The surface we are looking at lies on a flavin reductase from Alphaproteobacteria, where a short helix, some loops and several strands come together. It is rich in alanine, with stretches of accessible backbone and a few charged side chains. Covering it is a helical minibinder of 83 residues.

Here is the target: MRLSLERDTLPAVDPKALRNAFGHFPTGVCIVAATLPNGERIGVTVNSFTSVSLDPPLLLVCLARSLRSHDALVTSGGFAITVLHGEQAPVSTRFASSGADKWLDMEASEGAAGGLILNPHLAWFDCAAHAALPGGDHTILLGRVLRHGTVEQAAPLLYYRGGYAALAAGRTA

And here is the starting binder: MDFDYKGFLLEIVNEKDPKKKEKILKKFQKEFKKIAKKGVTAEEVFEAINKGNQEEIPLSEEDYKLQGRMARFMGGIYLKLKQ

A model of the two together, with the target as the first chain:
């Protein structure tokens, strides 16, 4: 494609530069998790969480199509979102990897539709699968929120420009 | 793909007896497996899962569990087709 274009076309977007630019938007950190039909637990770290709608109650996460768990998560029928608190960078790192023992000694509660809620947490959303839509090299996975919970006295784990961060003391409204 | 997902889901919703709901789920699994044996693509199964999840039928928490099991069963077939 590139060789067939006129010289006055826009230059191709550099993926590295774009990823860096995206990283200037700080996020929380979440684990998306579910149980497979064979009883196997799957889970992956994402920062691509967005609230979508209150009525009906919808949220989304974006899952890279290259993830080994991608196909299983997008067809799971249900999943849970666990929002990590500030002391859970090790949980984030664990679920960002392909390690065979990521679930060893991990406490989780089962949701209504096969999702897995990690304990402890800052917040959680127990979801039925709603839709899986194409998003280029990612899949946009929408969930209908069946149940949710929060922990009022915990600070979030943040992600900013490729690194973990903490919420500053003395937060103003 | 000609499979009456909505019909099975309505049958589950309209049934009050949990044991009878379970029998309907088993019938769904059997009928979907028959359709899959006739030669479906992974893409057709994926679209069926997506369409089924978006059915606009009021569901109780128990019925969401059963709908999730319907989707996971289809998902198992999808995963086998992708291999």
């Amino acid at each position: 494609m590139r060789l067939s274009l006129e010289r006055d076309t826009l230059p191709a977007v550099d993926p590295k530069a774009l990823r860096n630019a995206f990283g200037h938007f700080p996020t929380g950190v979440c684990i998306v998790a579910a149980t497979l039909p064979n009883g196997e637990r799957i889970g992956v770290t994402v920062n691509s969480f967005t609230s979508v709608s209150l009525d009906p109650p919808l949220l989304l996460v974006c899952l890279a199509r290259s993830l080994r768990s991608h196909d299983a998560l997008v067809t799971s029928g249900g999943f849970a979102i666990t929002v990590l608190h500030g002391e859970q960078a090790p949980v984030s790192t664990r679920f960002a990897s392909s390690g065979a023992d990521k679930w060893l000694d991990m406490e989780a509660s089962e949701g209504a539709a096969g999702g897995l809620i990690l304990n402890p947490h800052l917040a959680w959303f127990d979801c039925a699968a709603h839709a899986a839509l194409p998003g280029g090299d990612h899949t946009i996975l929408l969930g209908r929120v069946l149940r949710h919970g929060t922990v009022e006295q915990a600070a979030p784990l943040l992600y900013y420009r490729g690194g973990y961060a903490a919420l500053a003391a003395g937060r103003t409204a | 793909m000609d499979f009456d997902y909505k019909g099975f889901l309505l049958e589950i919703v309209n049934e009050k007896d949990p044991k009878k709901k379970e029998k309907i789920l088993k019938k769904f699994q059997k009928e979907f497996k028959k359709i899959a044996k006739k030669g479906v693509t992974a893409e057709e199964v994926f679209e069926a899962i997506n369409k089924g999840n978006q059915e606009e039928i009021p569901l109780s928490e128990e019925d969401y569990k059963l709908q999730g099991r319907m989707a996971r069963f289809m998902g198992g077939i999808y995963l086998k087709l992708k291999q």

Every structure and binding outcome that follows is a computational prediction, and none comes from an assay.

The binder starts out touching the target with its third and fourth helices. On helix 3, Phe46, Ile49, Asn50, Asn53 and Gln54 cover the target's Val74, Thr75 and the strand from Ala129 to Ala132. Helix 4 stretches from the target's Arg144, Leu146 and Arg147 across to its Asp71 and Ala72. Each step alters the working design, meaning the best one so far.

We begin with Lys65Asn + Lys82Arg, and the pair is predicted to be very harmful. Both lysines sit on helix 4, where Lys65 rests against the target's Ala112 and Lys82 forms a salt bridge with its Asp71. Asparagine is shorter and uncharged, while arginine keeps the charge in a different shape. The variant cannot be placed reliably on the target, and we cannot tell which substitution is responsible.

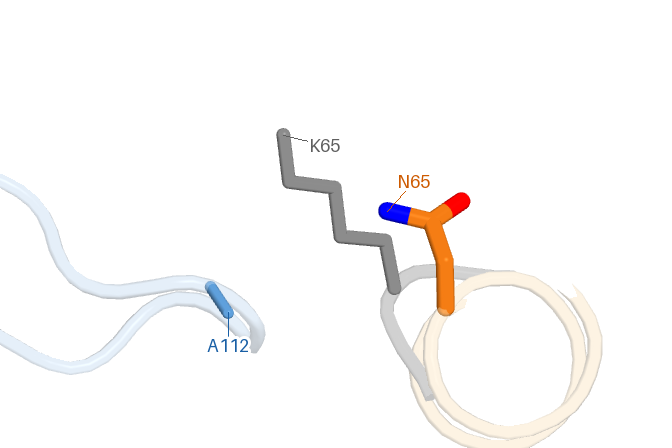
Lys65Asn beside the target's Ala112, with the old side chain in gray, the new one in orange and the target in blue. Each close-up shows one of several predicted models, with close polar atoms joined by dashes; only those that persist from model to model count as bonds in the text.

Glu61Trp, also on helix 4, is predicted to be severely damaging. The glutamate lies against the target's Ala112 and pairs with its Arg147. Tryptophan removes the charge and adds a large, rigid ring. Either could matter, and no dependable model of the complex emerges to separate them.

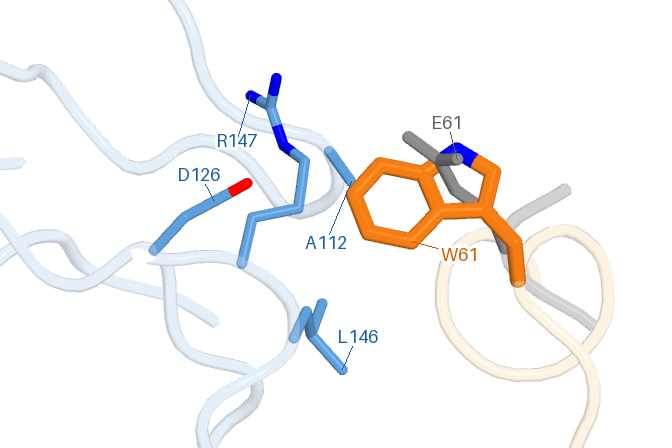
Glu61Trp with the target's Ala112, Asp126, Leu146 and Arg147.

Next comes Gln54Ser + Leu79Ile, a combination predicted to be harmful. The binder's Gln54 lies along the target's His130 and Ala131, and its Leu79 meets the target's Asp71 and Ala72. Serine may be too short, and isoleucine, branching closer to the backbone, may fit differently. With the new binding geometry uncertain, neither can be singled out.

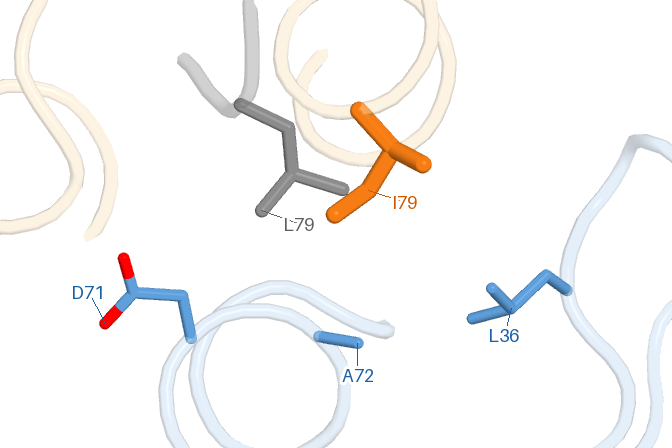
Leu79Ile near the target's Leu36, Asp71 and Ala72.

Gln54Asp, made alone, is predicted to be very harmful, and it leaves no trustworthy arrangement to inspect. Aspartate is shorter than glutamine, negatively charged and less comfortable in a helix. Since serine is short too, one reading is that this position needs length to reach the target's His130 and Ala131.

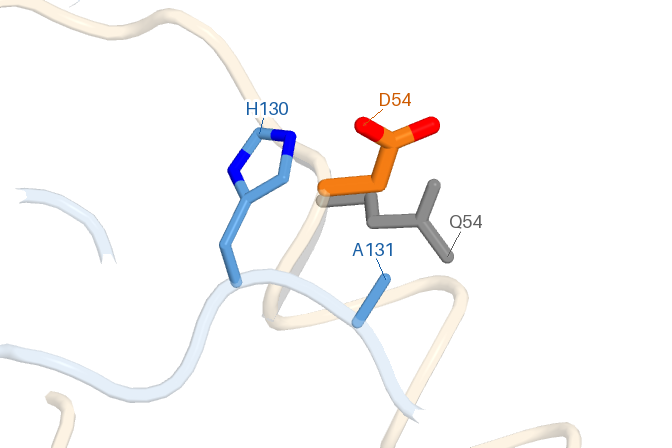
Gln54Asp beside the target's His130 and Ala131.

On helix 4, Arg72Met is predicted to be damaging. The arginine leans on the target's Ser76 and hydrogen bonds to the backbone of its Ala113, both in loops. Methionine keeps much of the length but cannot donate that bond, which may explain the result, although its own contacts are unresolved. The starting binder is still our working design.

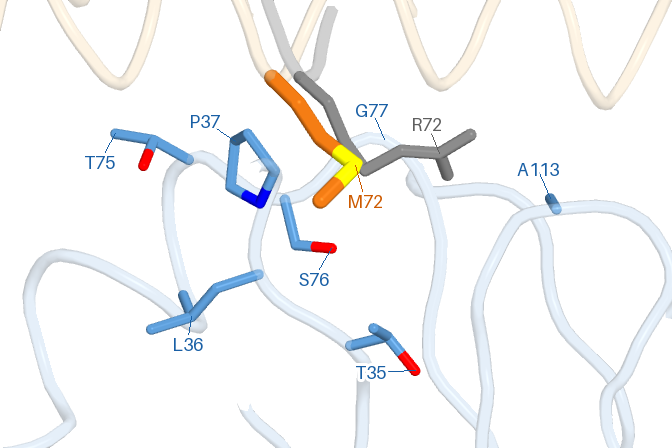
Arg72Met among target residues including Thr35, Ser76, Gly77 and Ala113.

Now take Gln67Arg, on the same helix, which is predicted to be helpful. The glutamine has no consistent contact with the target, whereas the arginine hydrogen bonds to the backbone of the target's Ala129. A long hydrogen bond donor plausibly suits a strand whose small side chains leave the backbone within reach. The binder's Lys65 loosens from the target's Ala112, but Arg67 enters the working design.

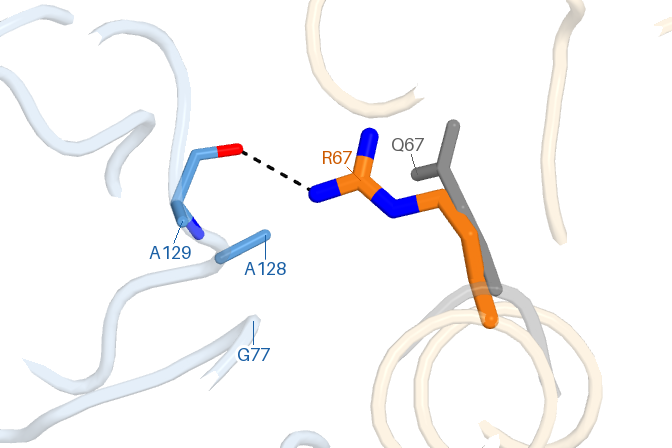
Gln67Arg with the target's Gly77, Ala128 and Ala129.

Together, Lys65Met + Leu79Phe are predicted to be severely damaging. Lys65 by now only grazes the target's Ala112, while Leu79 still sits against the target's Asp71 and Ala72. That makes it tempting to suspect the bulky phenylalanine, but the substitutions come as a pair and yield no convincing complex, so this remains a guess.

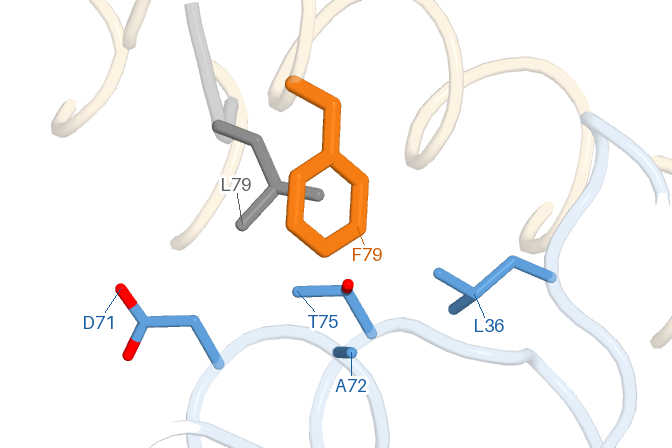
Leu79Phe near the target's Leu36, Asp71, Ala72 and Thr75.

The following step, Arg67Pro, is predicted to be very harmful. Proline cannot supply the arginine's hydrogen bond to the target's Ala129, and it tends to kink a helix. The binder no longer settles into a reliable position, perhaps because helix 4, which carries much of the interface, is distorted.

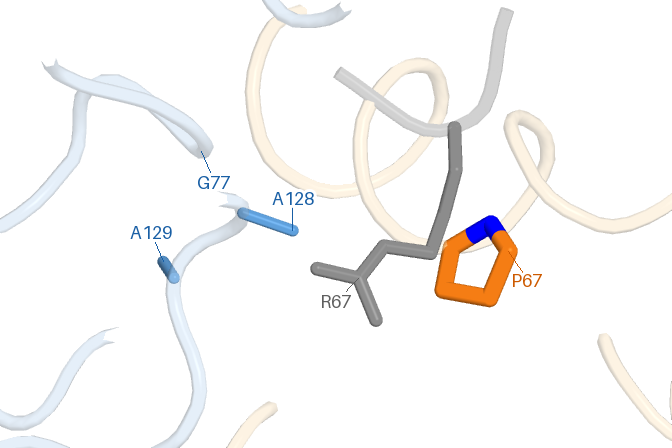
Arg67Pro with the target's Gly77, Ala128 and Ala129.

A turn further along helix 4, Ala71Met is predicted to be harmful. The alanine just brushes the target's Thr75, Ser76 and Gly77. Methionine presses against Gly77, and the binder's Arg67 gains a hydrogen bond to that glycine's backbone, but the binder's Phe46 loses the target's Thr75. The larger side chain may be wedging into a space better suited to a small one.

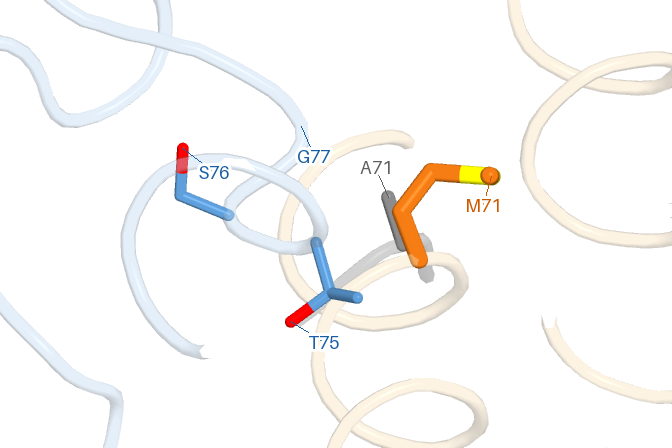
Ala71Met facing the target's Thr75, Ser76 and Gly77.

Over on helix 3, Asn53Arg is predicted to be severely damaging. The compact asparagine fits against the target's Ala129 and His130. We have no credible placement for the arginine, but a long, charged side chain may be hard to accommodate so close to the strand.

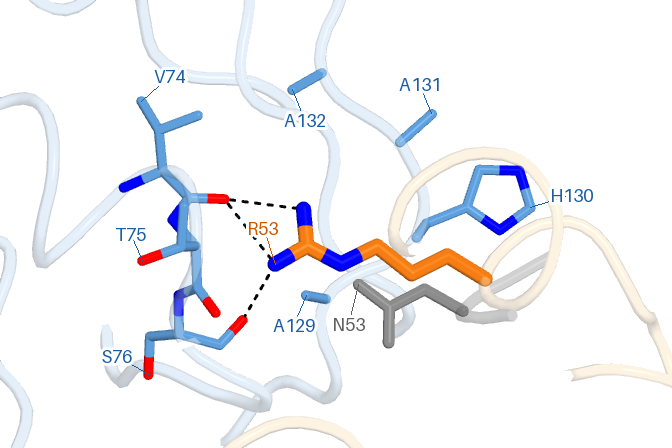
Asn53Arg with the target's Val74 to Ser76 and Ala129 to Ala132.

What about Arg67Ser? It is predicted to be harmful. Serine makes no lasting contact, so the bond to the target's Ala129 disappears. The binder's Phe46 and Ile49 also come away from the target's Thr75, and its Asn53 from Ala129. New interactions do form: binder Glu43 pairs with target Arg65, and binder Asn53 and Arg72 hydrogen bond to the backbones of target His130 and Thr35, respectively. They apparently do not compensate, which suggests that arginine's reach matters here.

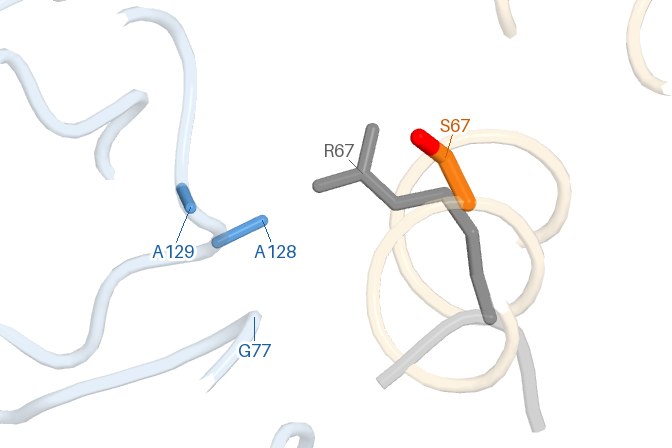
Arg67Ser with the target's Gly77, Ala128 and Ala129.

Ala48Leu + Ile49Gln, neighbours on helix 3, are predicted to be advantageous. Position 48 has no stable contact with the target before or after. At 49, glutamine keeps the packing against the target's Thr75 and adds a hydrogen bond to its backbone. Elsewhere, binder Lys65 regains target Ala112, while binder Phe46 and Asn50 stop packing against target Thr75 and Ala131, respectively. The new bond is an appealing explanation, but leucine could contribute within the binder, so the credit stays with the pair. Both are carried forward.

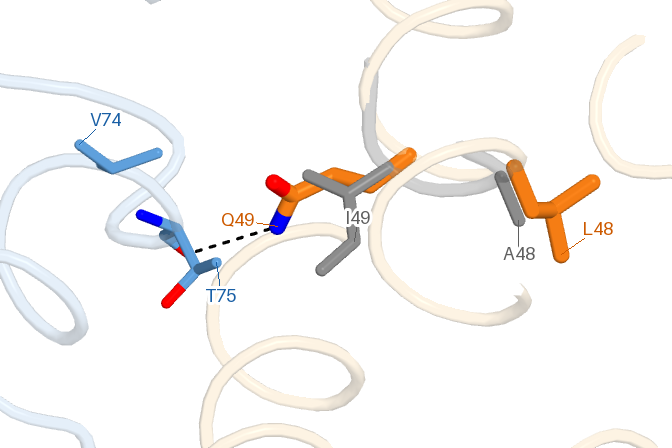
Ala48Leu + Ile49Gln with the target's Val74 and Thr75.

We turn to Glu61Ile, which is predicted to be helpful. In the current working design the glutamate touches the target's Ala112 but no longer shows its salt bridge to Arg147. Isoleucine instead nestles against the target's Leu146, a natural hydrophobic partner. So the charge appears dispensable, and tryptophan's earlier trouble may have been size or shape, though it was tried in a different background. Ile61 joins the working design.

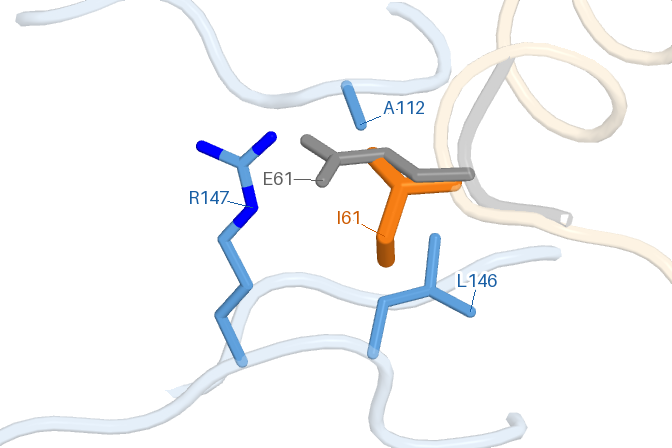
Glu61Ile near the target's Ala112, Leu146 and Arg147.

The pair Ile12Leu + Ala71Met is predicted to be damaging. Position 12, on helix 1, does not engage the target with either side chain. Met71 again replaces alanine's light touch with packing against the target's Gly77, and its earlier showing makes it the likelier cause.

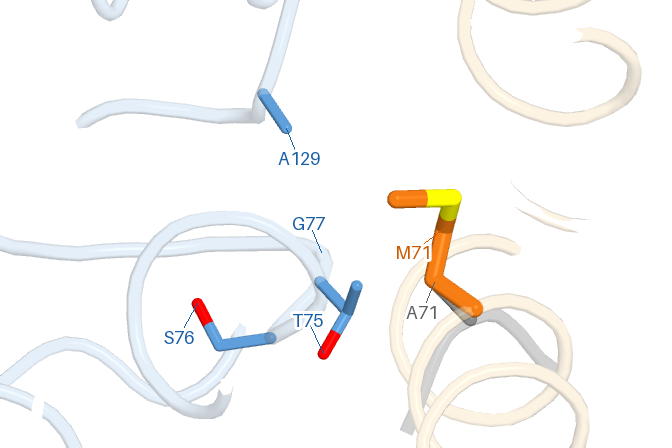
Ala71Met with the target's Thr75, Ser76, Gly77 and Ala129.

Ile12Leu by itself is predicted to be harmless, leaving things essentially unchanged. It exchanges similar hydrophobic residues away from the interface, and the outcome points to methionine as the problem in the previous step. The working design keeps Ile12.

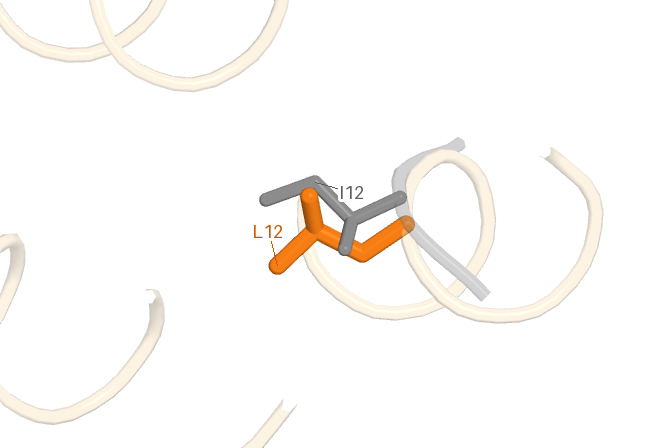
Ile12Leu, with no target residue near enough to draw.

Back on helix 4, Leu79Lys is predicted to be very harmful. Lysine gives up leucine's seat on the target's Asp71 and Ala72 and only skims its Leu36 and Glu40. Binder Tyr78 loses target Thr75, and binder Gln54 loses target Ala131. The binder's Val45 and Asn50 pick up those respective partners, and its Asn53 bonds to the backbone of target Ala129, but that is not enough. Despite the nearby acidic groups, this spot seems to prefer nonpolar packing.

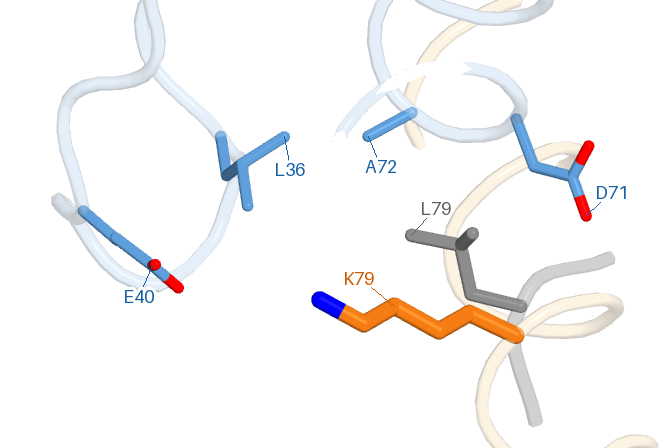
Leu79Lys with the target's Leu36, Glu40, Asp71 and Ala72.

Leu66Tyr, on the same helix, is predicted to be tolerated, with no clear gain or loss. Neither side chain holds a contact with the target. Binder Arg67 gains a hydrogen bond to the backbone of target Gly77, while binder Tyr64 loses its packing against target Arg144, and these shifts may offset each other. Leu66 stays.

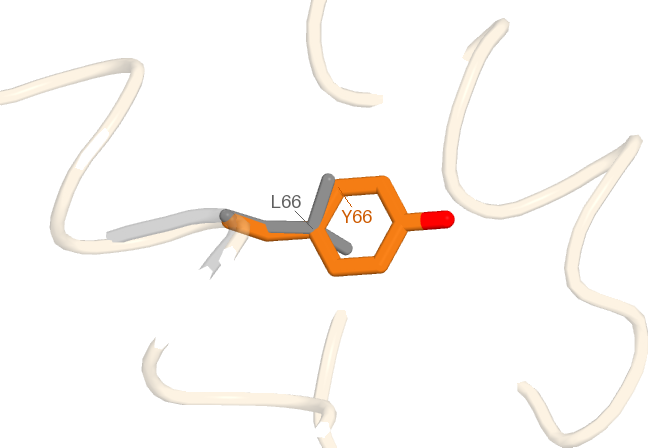
Leu66Tyr, with no target residue close enough to be shown.

The best design overall therefore carries Ala48Leu + Ile49Gln + Glu61Ile + Gln67Arg. It is predicted to be a large improvement on the start, and its interface is modelled with confidence.

Here is its sequence: MDFDYKGFLLEIVNEKDPKKKEKILKKFQKEFKKIAKKGVTAEEVFELQNKGNQEEIPLSIEDYKLRGRMARFMGGIYLKLKQ

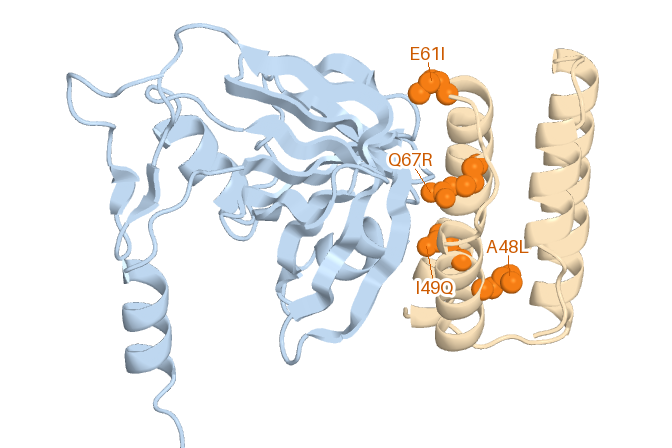
The whole final complex, with the target in pale blue, the binder in pale orange and the side chains that differ from the start as orange spheres.

So what does this target want from a binder? The predictions favor side chains that hydrogen bond to its backbone. The binder's Gln49, adopted along with Leu48, reaches target Thr75, and its Asn50 reaches target Ala132. The long donors Arg67 and Arg72 reach target Ala129 and Ala113. Beside the target's His130, the favored binder residues remain the neutral amides Asn53 and Gln54.

Around those bonds, the predictions favor well-fitted packing, with medium-sized aliphatic residues at binder positions 61 and 79: isoleucine on target Leu146, and leucine on target Asp71 and Ala72. The binder's aromatic Phe46, Tyr64 and Tyr78 also carry the modelled interface, though no step tests them, and its Lys65, never changed alone, rests on target Ala112.

What the predictions discourage in the binder is extra bulk at 71, tryptophan at 61, arginine at 53, aspartate at 54, lysine at 79, and giving up the arginines at 67 and 72, above all for proline at 67. On this surface they favor long polar side chains where there is backbone to reach, and modest ones where the two proteins already lie close.